# Reshaping a minibinder against an archaeal LURP-one-related protein

Target, a LURP-one-related family protein from Archaea, possibly a single domain: MELTKQREFLLQEKLMSFKDKVKVMTPDREELGYFKGKLIKIGNTYRLRDLSDNALLTVHEKVVSMRSTYKFYEGGEEDEDKLIGKLKRKLVSVKPNYWFEAPNETKLFKMKGNIWALKYKIIKDGKEVAEISKKLFKIKGTYGVKINPAVSDDSAMLILGIVVMLHHEKEENR

Starting binder, 65 residues: NEEVRRQVDALFDEHDREMDAIEAEQARVPSGSPAWSRLWDRTYELGDRLNEQLHAVHEAARRAQ

Structure prediction before any mutation:
């Protein structure tokens, strides 16, 4: 199955180093693609690739004062003309509150739930577009991501990237 | 820093144990019921508490350096 057409994903609960692949699988444990990162300059860059190594998404992590901001780009490069938006965290709240915003700062996605427990939903325009839970497919040591089949291929890949970066955030705080 | 890692691990272990208990209880009530919704709200509260606790541990470690 093509990565961009998949809407149900299985990921390892314990995040491996991004120097090695972070595999993106079906619920049957079939690998469809992967994230891989590398340190360049003052931050990390991560890329989502399918099995033909086509780069679908590029994410740049900038760490400032023990906090990360993630800029998401379409394709394989940090090209500002292809900037999709930013994953951001509320800086002054004790509550984890993440959202994804367009370059014009319009909030496109909000995360509702407990990201530390990998139990949350992604909301667009008041509607659930994804559910994240360790109980979705009931496979020990993994968590599942179910994305609404009606979202575009580009939105599905963006949502998958957001989920993986939130998982990375959880591991960075552990 | 070994001490910070130990404190953080303990916070996550307690949080994860409490989440497991809530999810087990949530599985025993009808989806969408008032009891189910109250349990869902408790997962938000646990996340908020853990975030506050993690922030405090990291701030204390930063000030100690």
């Amino acid at each position: 199955m093509e990565l961009t057409k998949q809407r149900e994903f299985l990921l390892q609960e314990k995040l491996m180093s991004f120097k090695d692949k972070v595999k993106v699988m079906t619920p049957d444990r079939e690998e469809l693609g992967y994230f891989k990162g590398k340190l360049i300059k003052i931050g990390n860059t991560y890329r989502l690739r399918d099995l033909s190594d086509n780069a679908l998404l590029t994410v740049h992590e900038k760490v400032v004062s023990m906090r990360s901001t993630y800029k998401f780009y379409e394709g394989g490069e940090e090209d500002e003309d292809k900037l999709i938006g930013k994953l951001k965290r509320k800086l002054v709240s004790v509550k984890p509150n993440y959202w994804f915003e367009a370059p014009n700062e319009t909030k496109l996605f909000k995360m509702k739930g407990n990201i530390w427990a990998l139990k949350y939903k992604i909301i667009k325009d008041g509607k659930e577009v994804a559910e994240i839970s360790k109980k979705l497919f009931k496979i020990k040591g993994t968590y599942g991501v179910k994305i609404n089949p009606a979202v575009s291929d580009d939105s599905a890949m963006l949502i998958l990237g957001i989920v993986v970066m939130l998982h990375h955030e959880k591991e960075e705080n552990r | 820093n070994e001490e910070v890692r130990r404190q953080v691990d303990a916070l996550f272990d307690e949080h994860d144990r409490e989440m497991d208990a809530i999810e087990a209880e949530q599985a025993r009530v009808p989806s969408g019921s008032p009891a189910w919704s109250r349990l869902w709200d408790r997962t938000y509260e646990l996340g908020d508490r853990l975030n506050e606790q993690l922030h405090a541990v990291h701030e204390a470690a930063r000030r100690a350096q």

The binder's two helices meet a site centred on target Trp116 and Ala117. Around them lie target Asn114, Val94 and the positively charged Lys95, Lys119, Lys135 and Arg174.

All structures and changes in binding here are computed, not measured. Each variant is built on the incumbent, the best design so far, and compared with it. Every swap is in the binder.

## Phe12Gly

Binder Phe12, in the first helix, rests against target Trp116 and Arg174. What verdict would you give Phe12Gly?

Result: Unfavourable; predicted binding falls sharply, and no reliable complex emerges. Glycine probably leaves a gap and loosens the helix.

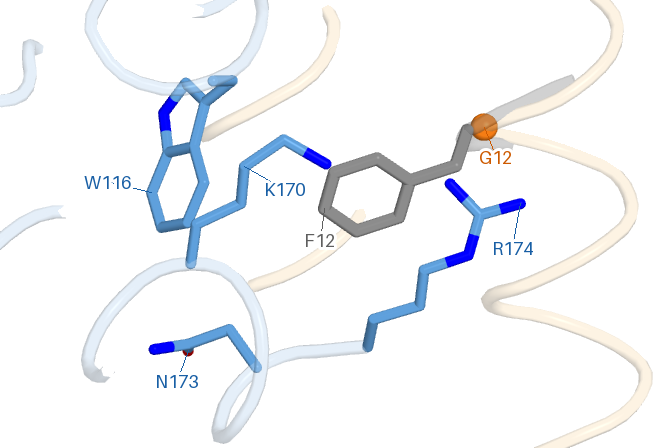
Phe12Gly overlaid on the incumbent's pose near target Trp116 and Arg174, with the old side chain gray, the new orange and target residues blue. Here and below, any dashes link polar atoms that lie close in one sampled model; the text follows the consensus of the predictions, so the two can differ.

## Gly47Lys and Asn51Ser

In the binder's second helix, Gly47 grazes target Asn114 and Trp116. Binder Asn51 hydrogen-bonds to target Arg89 and the Val94 backbone, and touches Val94, Pro96 and Trp116. Would Gly47Lys with Asn51Ser mature affinity?

Result: No, predicted affinity erodes severely, leaving the binder's placement uncertain. Lysine may be too large here, though neither swap is isolated.

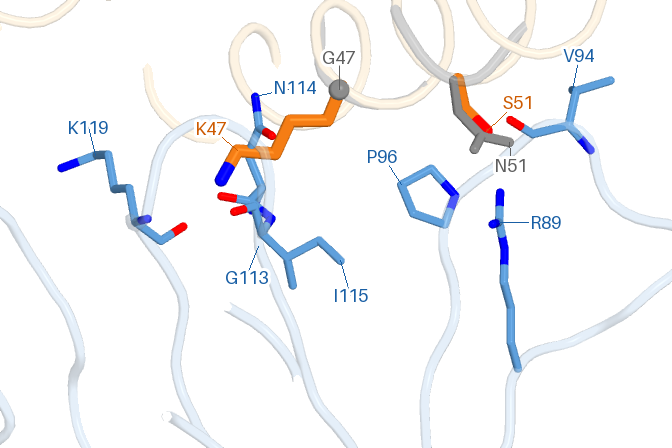
Gly47Lys and Asn51Ser overlaid on the incumbent's pose near target Arg89, Val94 and Asn114.

## Asn51Phe

Asn51Phe replaces the amide that bonds to target Arg89 and Val94 with a ring. True or false: this costs some binding.

Result: False; predicted binding is about the same, and the incumbent stays. The ring lies against target Arg89, Leu91, Pro96 and Trp116, while binder Gly47 gains a backbone hydrogen bond to Trp116. These contacts may offset those lost.

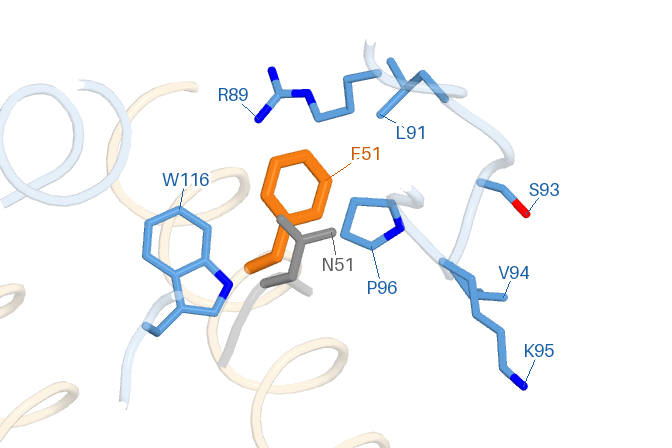
Asn51Phe beside target Arg89, Leu91, Pro96 and Trp116.

## Leu50Trp and Leu54His

Both leucines, in the second helix, press against target Trp116. After Leu50Trp and Leu54His, does the binder bind more or less avidly?

Result: Far less avidly, by prediction, with no dependable binding arrangement. Extra bulk, extra polarity or both may spoil the hydrophobic fit.

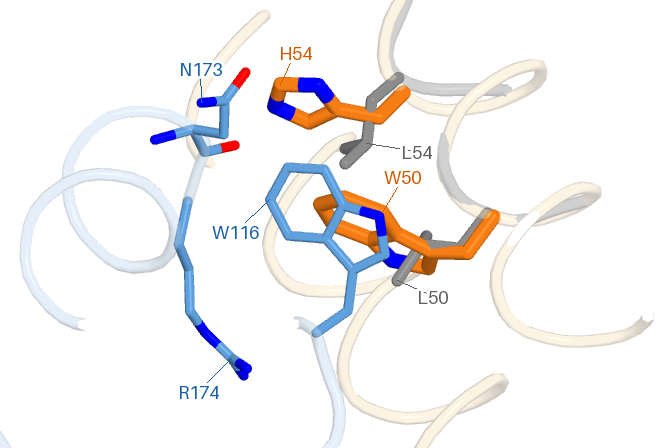
Leu50Trp and Leu54His overlaid on the incumbent's pose near target Trp116, Asn173 and Arg174.

## His15Glu

Binder His15, in the first helix, hydrogen-bonds to target Asn114 and touches Trp116 and Ala117. Is the His15Glu variant a worse binder than the incumbent?

Result: Yes, it is predicted to bind far worse and cannot be placed reliably. Burying a negative charge against this nonpolar patch is probably costly.

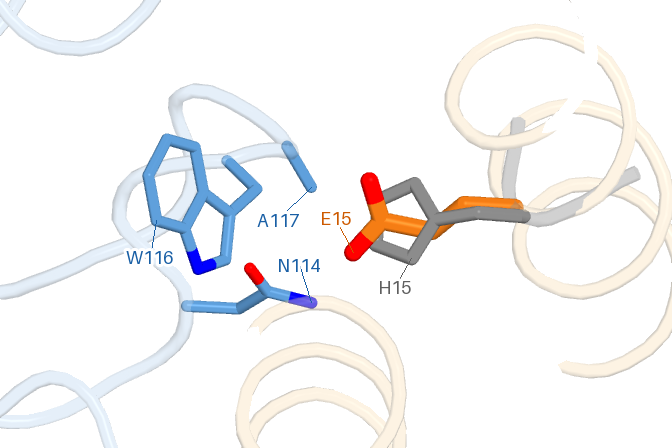
His15Glu overlaid on the incumbent's pose near target Asn114, Trp116 and Ala117.

## Glu23Tyr, Arg28Ala and Asn51His

Binder Glu23, in the first helix, forms a salt bridge with target Lys119 and touches Lys135. Binder Arg28 has no lasting target contact, while Asn51 bonds to target Arg89 and Val94. What verdict would you give Glu23Tyr, Arg28Ala and Asn51His together?

Result: Unfavourable; computed binding drops steeply, without a convincing complex. The lost charge pair may contribute, but the three effects cannot be separated.

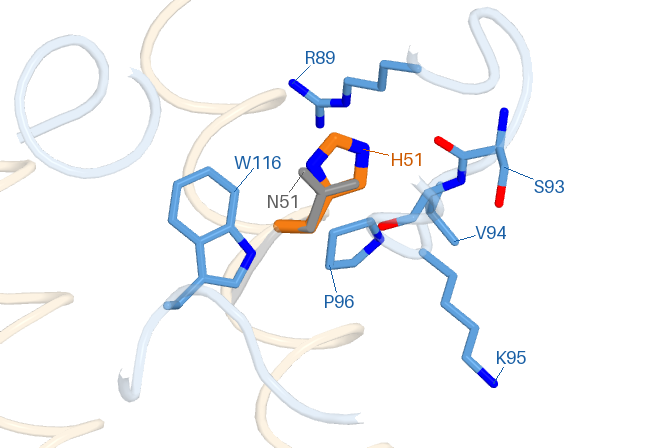
Asn51His overlaid on the incumbent's pose near target Arg89, Val94 and Trp116.

## Val8Gln, Glu23Trp and Trp40Asp

Binder Val8 touches target Arg174, and binder Glu23 pairs with target Lys119. Binder Trp40, in the second helix, lies along target Lys119 and Lys121. Would Val8Gln, Glu23Trp and Trp40Asp mature affinity?

Result: No, predicted affinity erodes greatly, and the docking is unreliable. Aspartate near lysines looks attractive, but may not repay the lost ring and salt bridge. No single swap can be blamed.

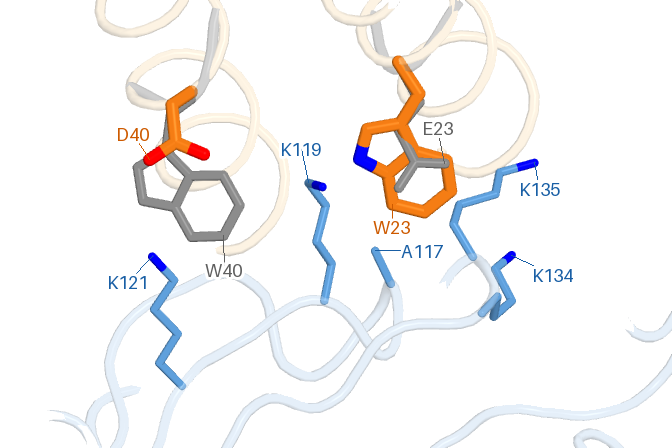
Glu23Trp and Trp40Asp overlaid on the incumbent's pose near target Lys119, Lys121 and Lys135.

## Asn51Ala

Asn51Ala trims the side chain that bonds to target Arg89 and Val94 to a methyl group. True or false: this costs some binding.

Result: False; predicted binding improves, and this variant becomes the incumbent. Binder Ala51 touches only target Val94, so contacts alone do not explain the gain. Since phenylalanine is also tolerated, asparagine's hydrogen bonds may scarcely repay the cost of shedding water.

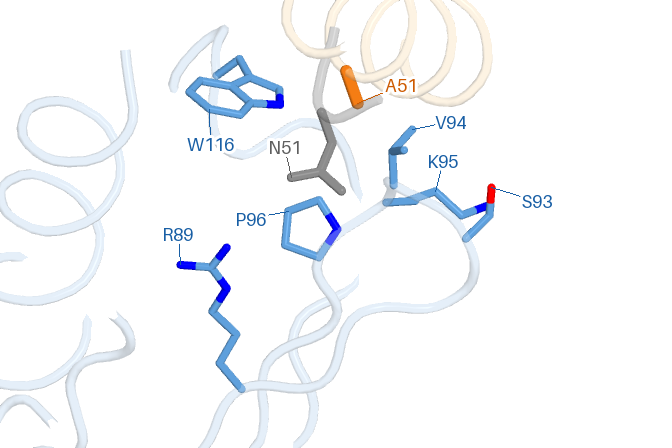
Asn51Ala beside target Arg89, Val94 and Trp116.

## Asp9Val

Binder Asp9, in the first helix, forms a salt bridge with target Arg174. After Asp9Val, does the binder bind more or less avidly?

Result: Much less avidly, the prediction suggests, with no trustworthy complex. Valine cannot pair with arginine and suits helices poorly; either could matter.

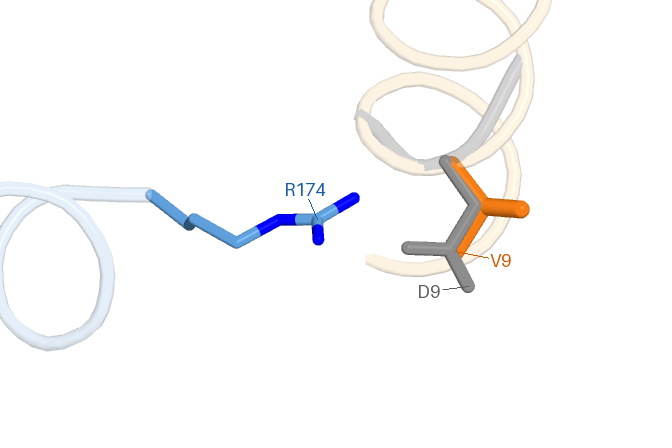
Asp9Val overlaid on the incumbent's pose near target Arg174.

## Glu23Tyr

Binder Glu23 now hydrogen-bonds to target Ser133, besides pairing with Lys119 and touching Lys135. Does Glu23Tyr alone make a worse binder than the incumbent?

Result: Yes, predicted binding is far worse, and placement is uncertain. A bulky, neutral ring probably suits these lysines less than an acid does.

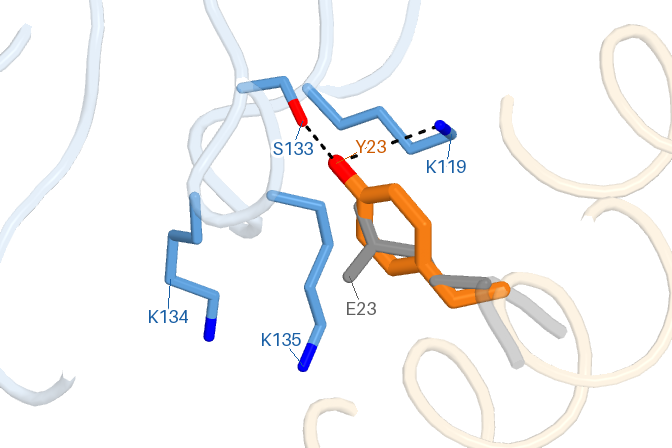
Glu23Tyr beside target Lys119, Ser133 and Lys135.

## Phe12His and Thr43Val

Binder Phe12 contacts target Trp116 and Arg174. Binder Thr43, in the second helix, touches target Lys119 and makes a backbone hydrogen bond to Asn114. What verdict would you give Phe12His with Thr43Val?

Result: Favourable; predicted binding rises, and both swaps join the incumbent. Histidine keeps phenylalanine's partners, and valine still touches target Lys119. Binder Ala51 gains contact with target Lys95, while binder Val8 loses target Arg174. Keeping a ring may preserve packing that glycine cannot, but the source of the gain is unclear.

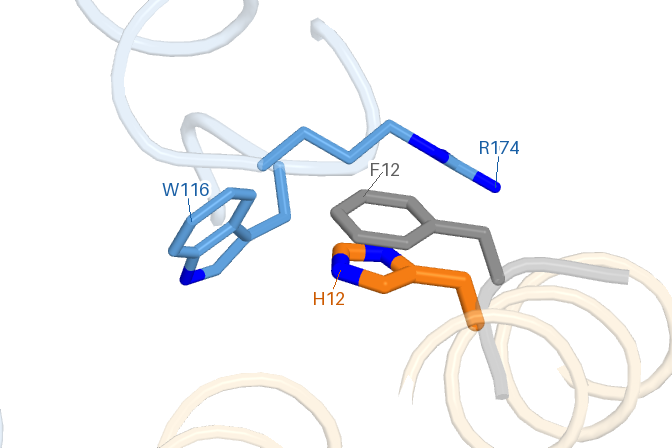
Phe12His beside target Trp116 and Arg174.

## Glu23Asp, Val43Gln and Ala51Ser

Binder Glu23 engages target Lys119, Ser133 and Lys135; binder Val43 touches target Lys119; binder Ala51 meets target Val94 and Lys95. Would Glu23Asp, Val43Gln and Ala51Ser mature affinity?

Result: No, computed affinity erodes sharply, and no credible complex emerges. Glutamine may fit poorly where compact threonine and valine sit, although that swap is not tested alone.

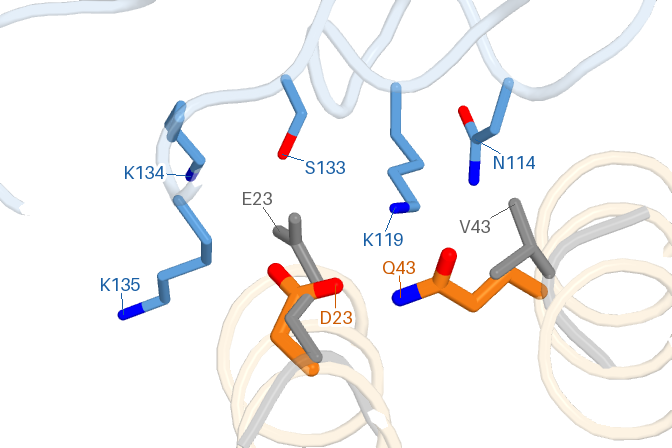
Glu23Asp and Val43Gln overlaid on the incumbent's pose near target Asn114, Lys119 and Lys135.

## His15Asn

Binder His15 still bonds to target Asn114 and leans on Trp116 and Ala117. True or false: His15Asn costs some binding.

Result: True, predicted binding falls. Asparagine keeps the hydrogen bond but loses the packing, which therefore seems to matter. New contacts from binder Asp13 to target Arg174 and binder Met19 to target Asn114 apparently do not compensate.

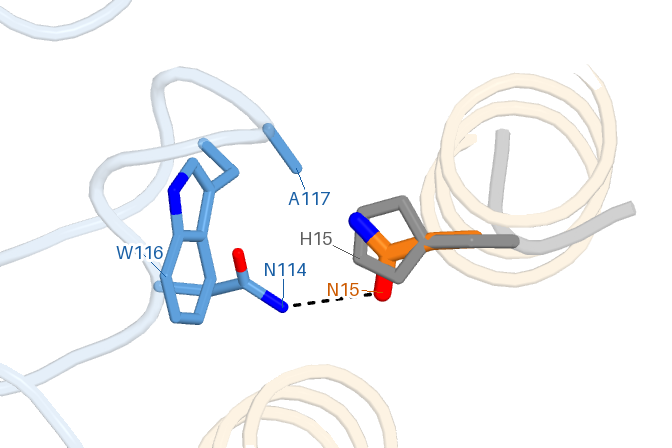
His15Asn beside target Asn114, Trp116 and Ala117.

## Glu23Asp, Ala51Ser and His58Arg

Binder Glu23 pairs with target Lys119, and binder Ala51 touches target Val94 and Lys95. Binder His58, late in the second helix, has no stable target partner. After Glu23Asp, Ala51Ser and His58Arg, does the binder bind more or less avidly?

Result: Far more avidly, by prediction, and all three swaps carry forward. Aspartate keeps the salt bridge to target Lys119 and contact with Lys135. Serine hydrogen-bonds to target Trp116, and arginine to the target backbone at Asn173 and Arg174.

The same aspartate and serine fare badly alongside Val43Gln. Keeping valine, adding arginine's long reach, or both may explain the difference.

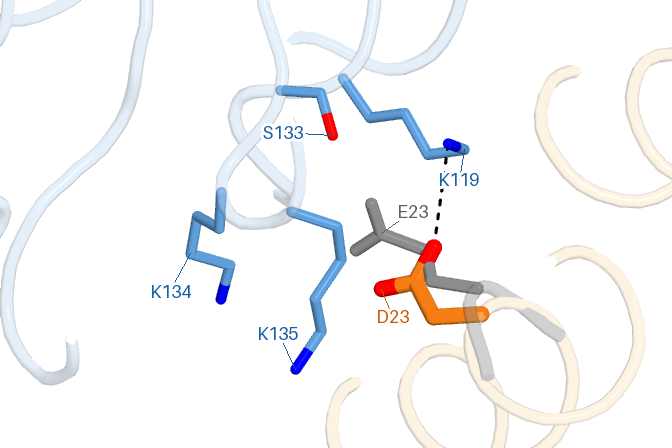
Glu23Asp beside target Lys119, Ser133 and Lys135.

## His15Met

His15Met puts a flexible, nonpolar chain in place of the ring that contacts target Asn114, Trp116 and Ala117. Is this variant a worse binder than the incumbent?

Result: No, predicted binding is about the same, and the incumbent stays. Methionine loses the hydrogen bond to target Asn114 but still covers Trp116 and Ala117, again suggesting that packing matters more. Other gains may help: binder Asp16 and Asp20 pair with target Lys134 and Lys135 respectively, and binder Ser51 touches target Lys95.

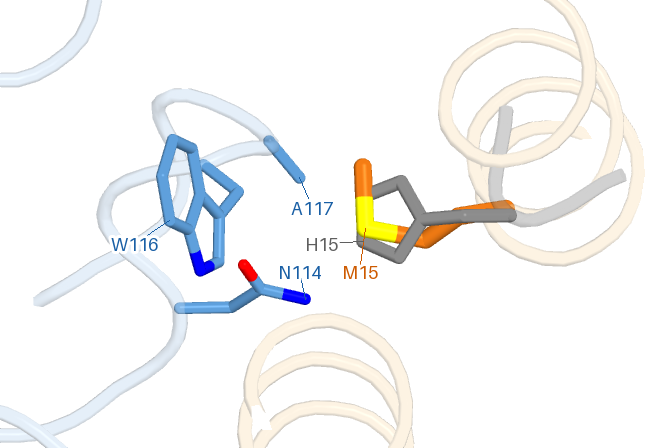
His15Met beside target Asn114, Trp116 and Ala117.

## His15Phe

His15Phe places a larger, nonpolar ring where histidine meets target Asn114, Trp116 and Ala117. What verdict would you give it?

Result: Unfavourable; predicted binding falls steeply, with no reliable placement. Because methionine manages without the hydrogen bond, rigid bulk is the likelier problem.

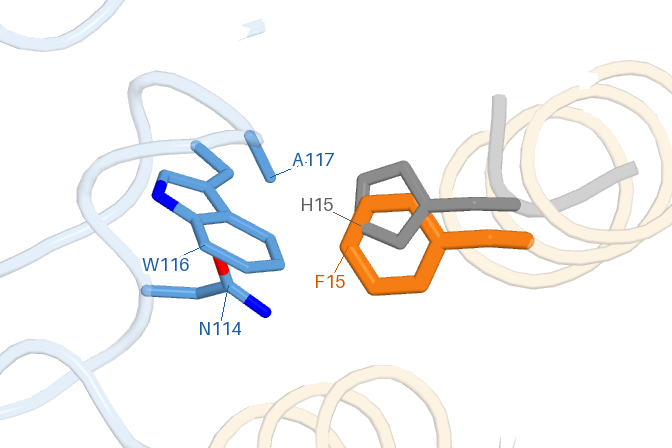
His15Phe overlaid on the incumbent's pose near target Asn114, Trp116 and Ala117.

## The final design and what the target wants

The best design carries Phe12His, Glu23Asp, Thr43Val, Asn51Ser and His58Arg. It is predicted to bind far better than the start, with a confidently modelled interface.

Final sequence: NEEVRRQVDALHDEHDREMDAIDAEQARVPSGSPAWSRLWDRVYELGDRLSEQLHAVREAARRAQ

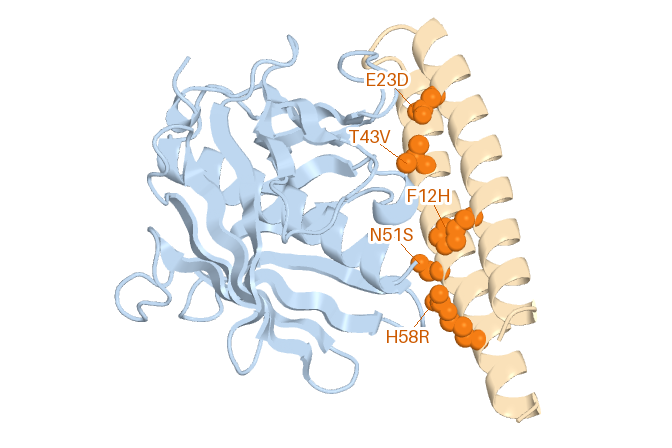
The final complex, with the target pale blue, the binder pale orange and side chains that differ from the start as orange spheres.

The predictions favour a close fit around target Trp116: a ring at binder position 12, histidine or methionine at 15, and leucines at 50 and 54. Binder position 51 tolerates phenylalanine, but the improved designs carry small alanine or serine.

Around that core, they favour an acid at binder position 23, tryptophan at 40 and a compact side chain at 43, all meeting target Lys119. In the final model, binder Asp48 and Glu52 pair with target Lys95, and binder Arg58 reaches the target's terminal backbone. Binder Asp9 seems worth keeping, although its salt bridge is absent from that model. Preferences at binder positions 40, 43, 50, 54 and 58 rest only on combined swaps.

In the binder, the predictions argue against valine at 9, glycine at 12, glutamate, asparagine or phenylalanine at 15, and large aromatics at 23.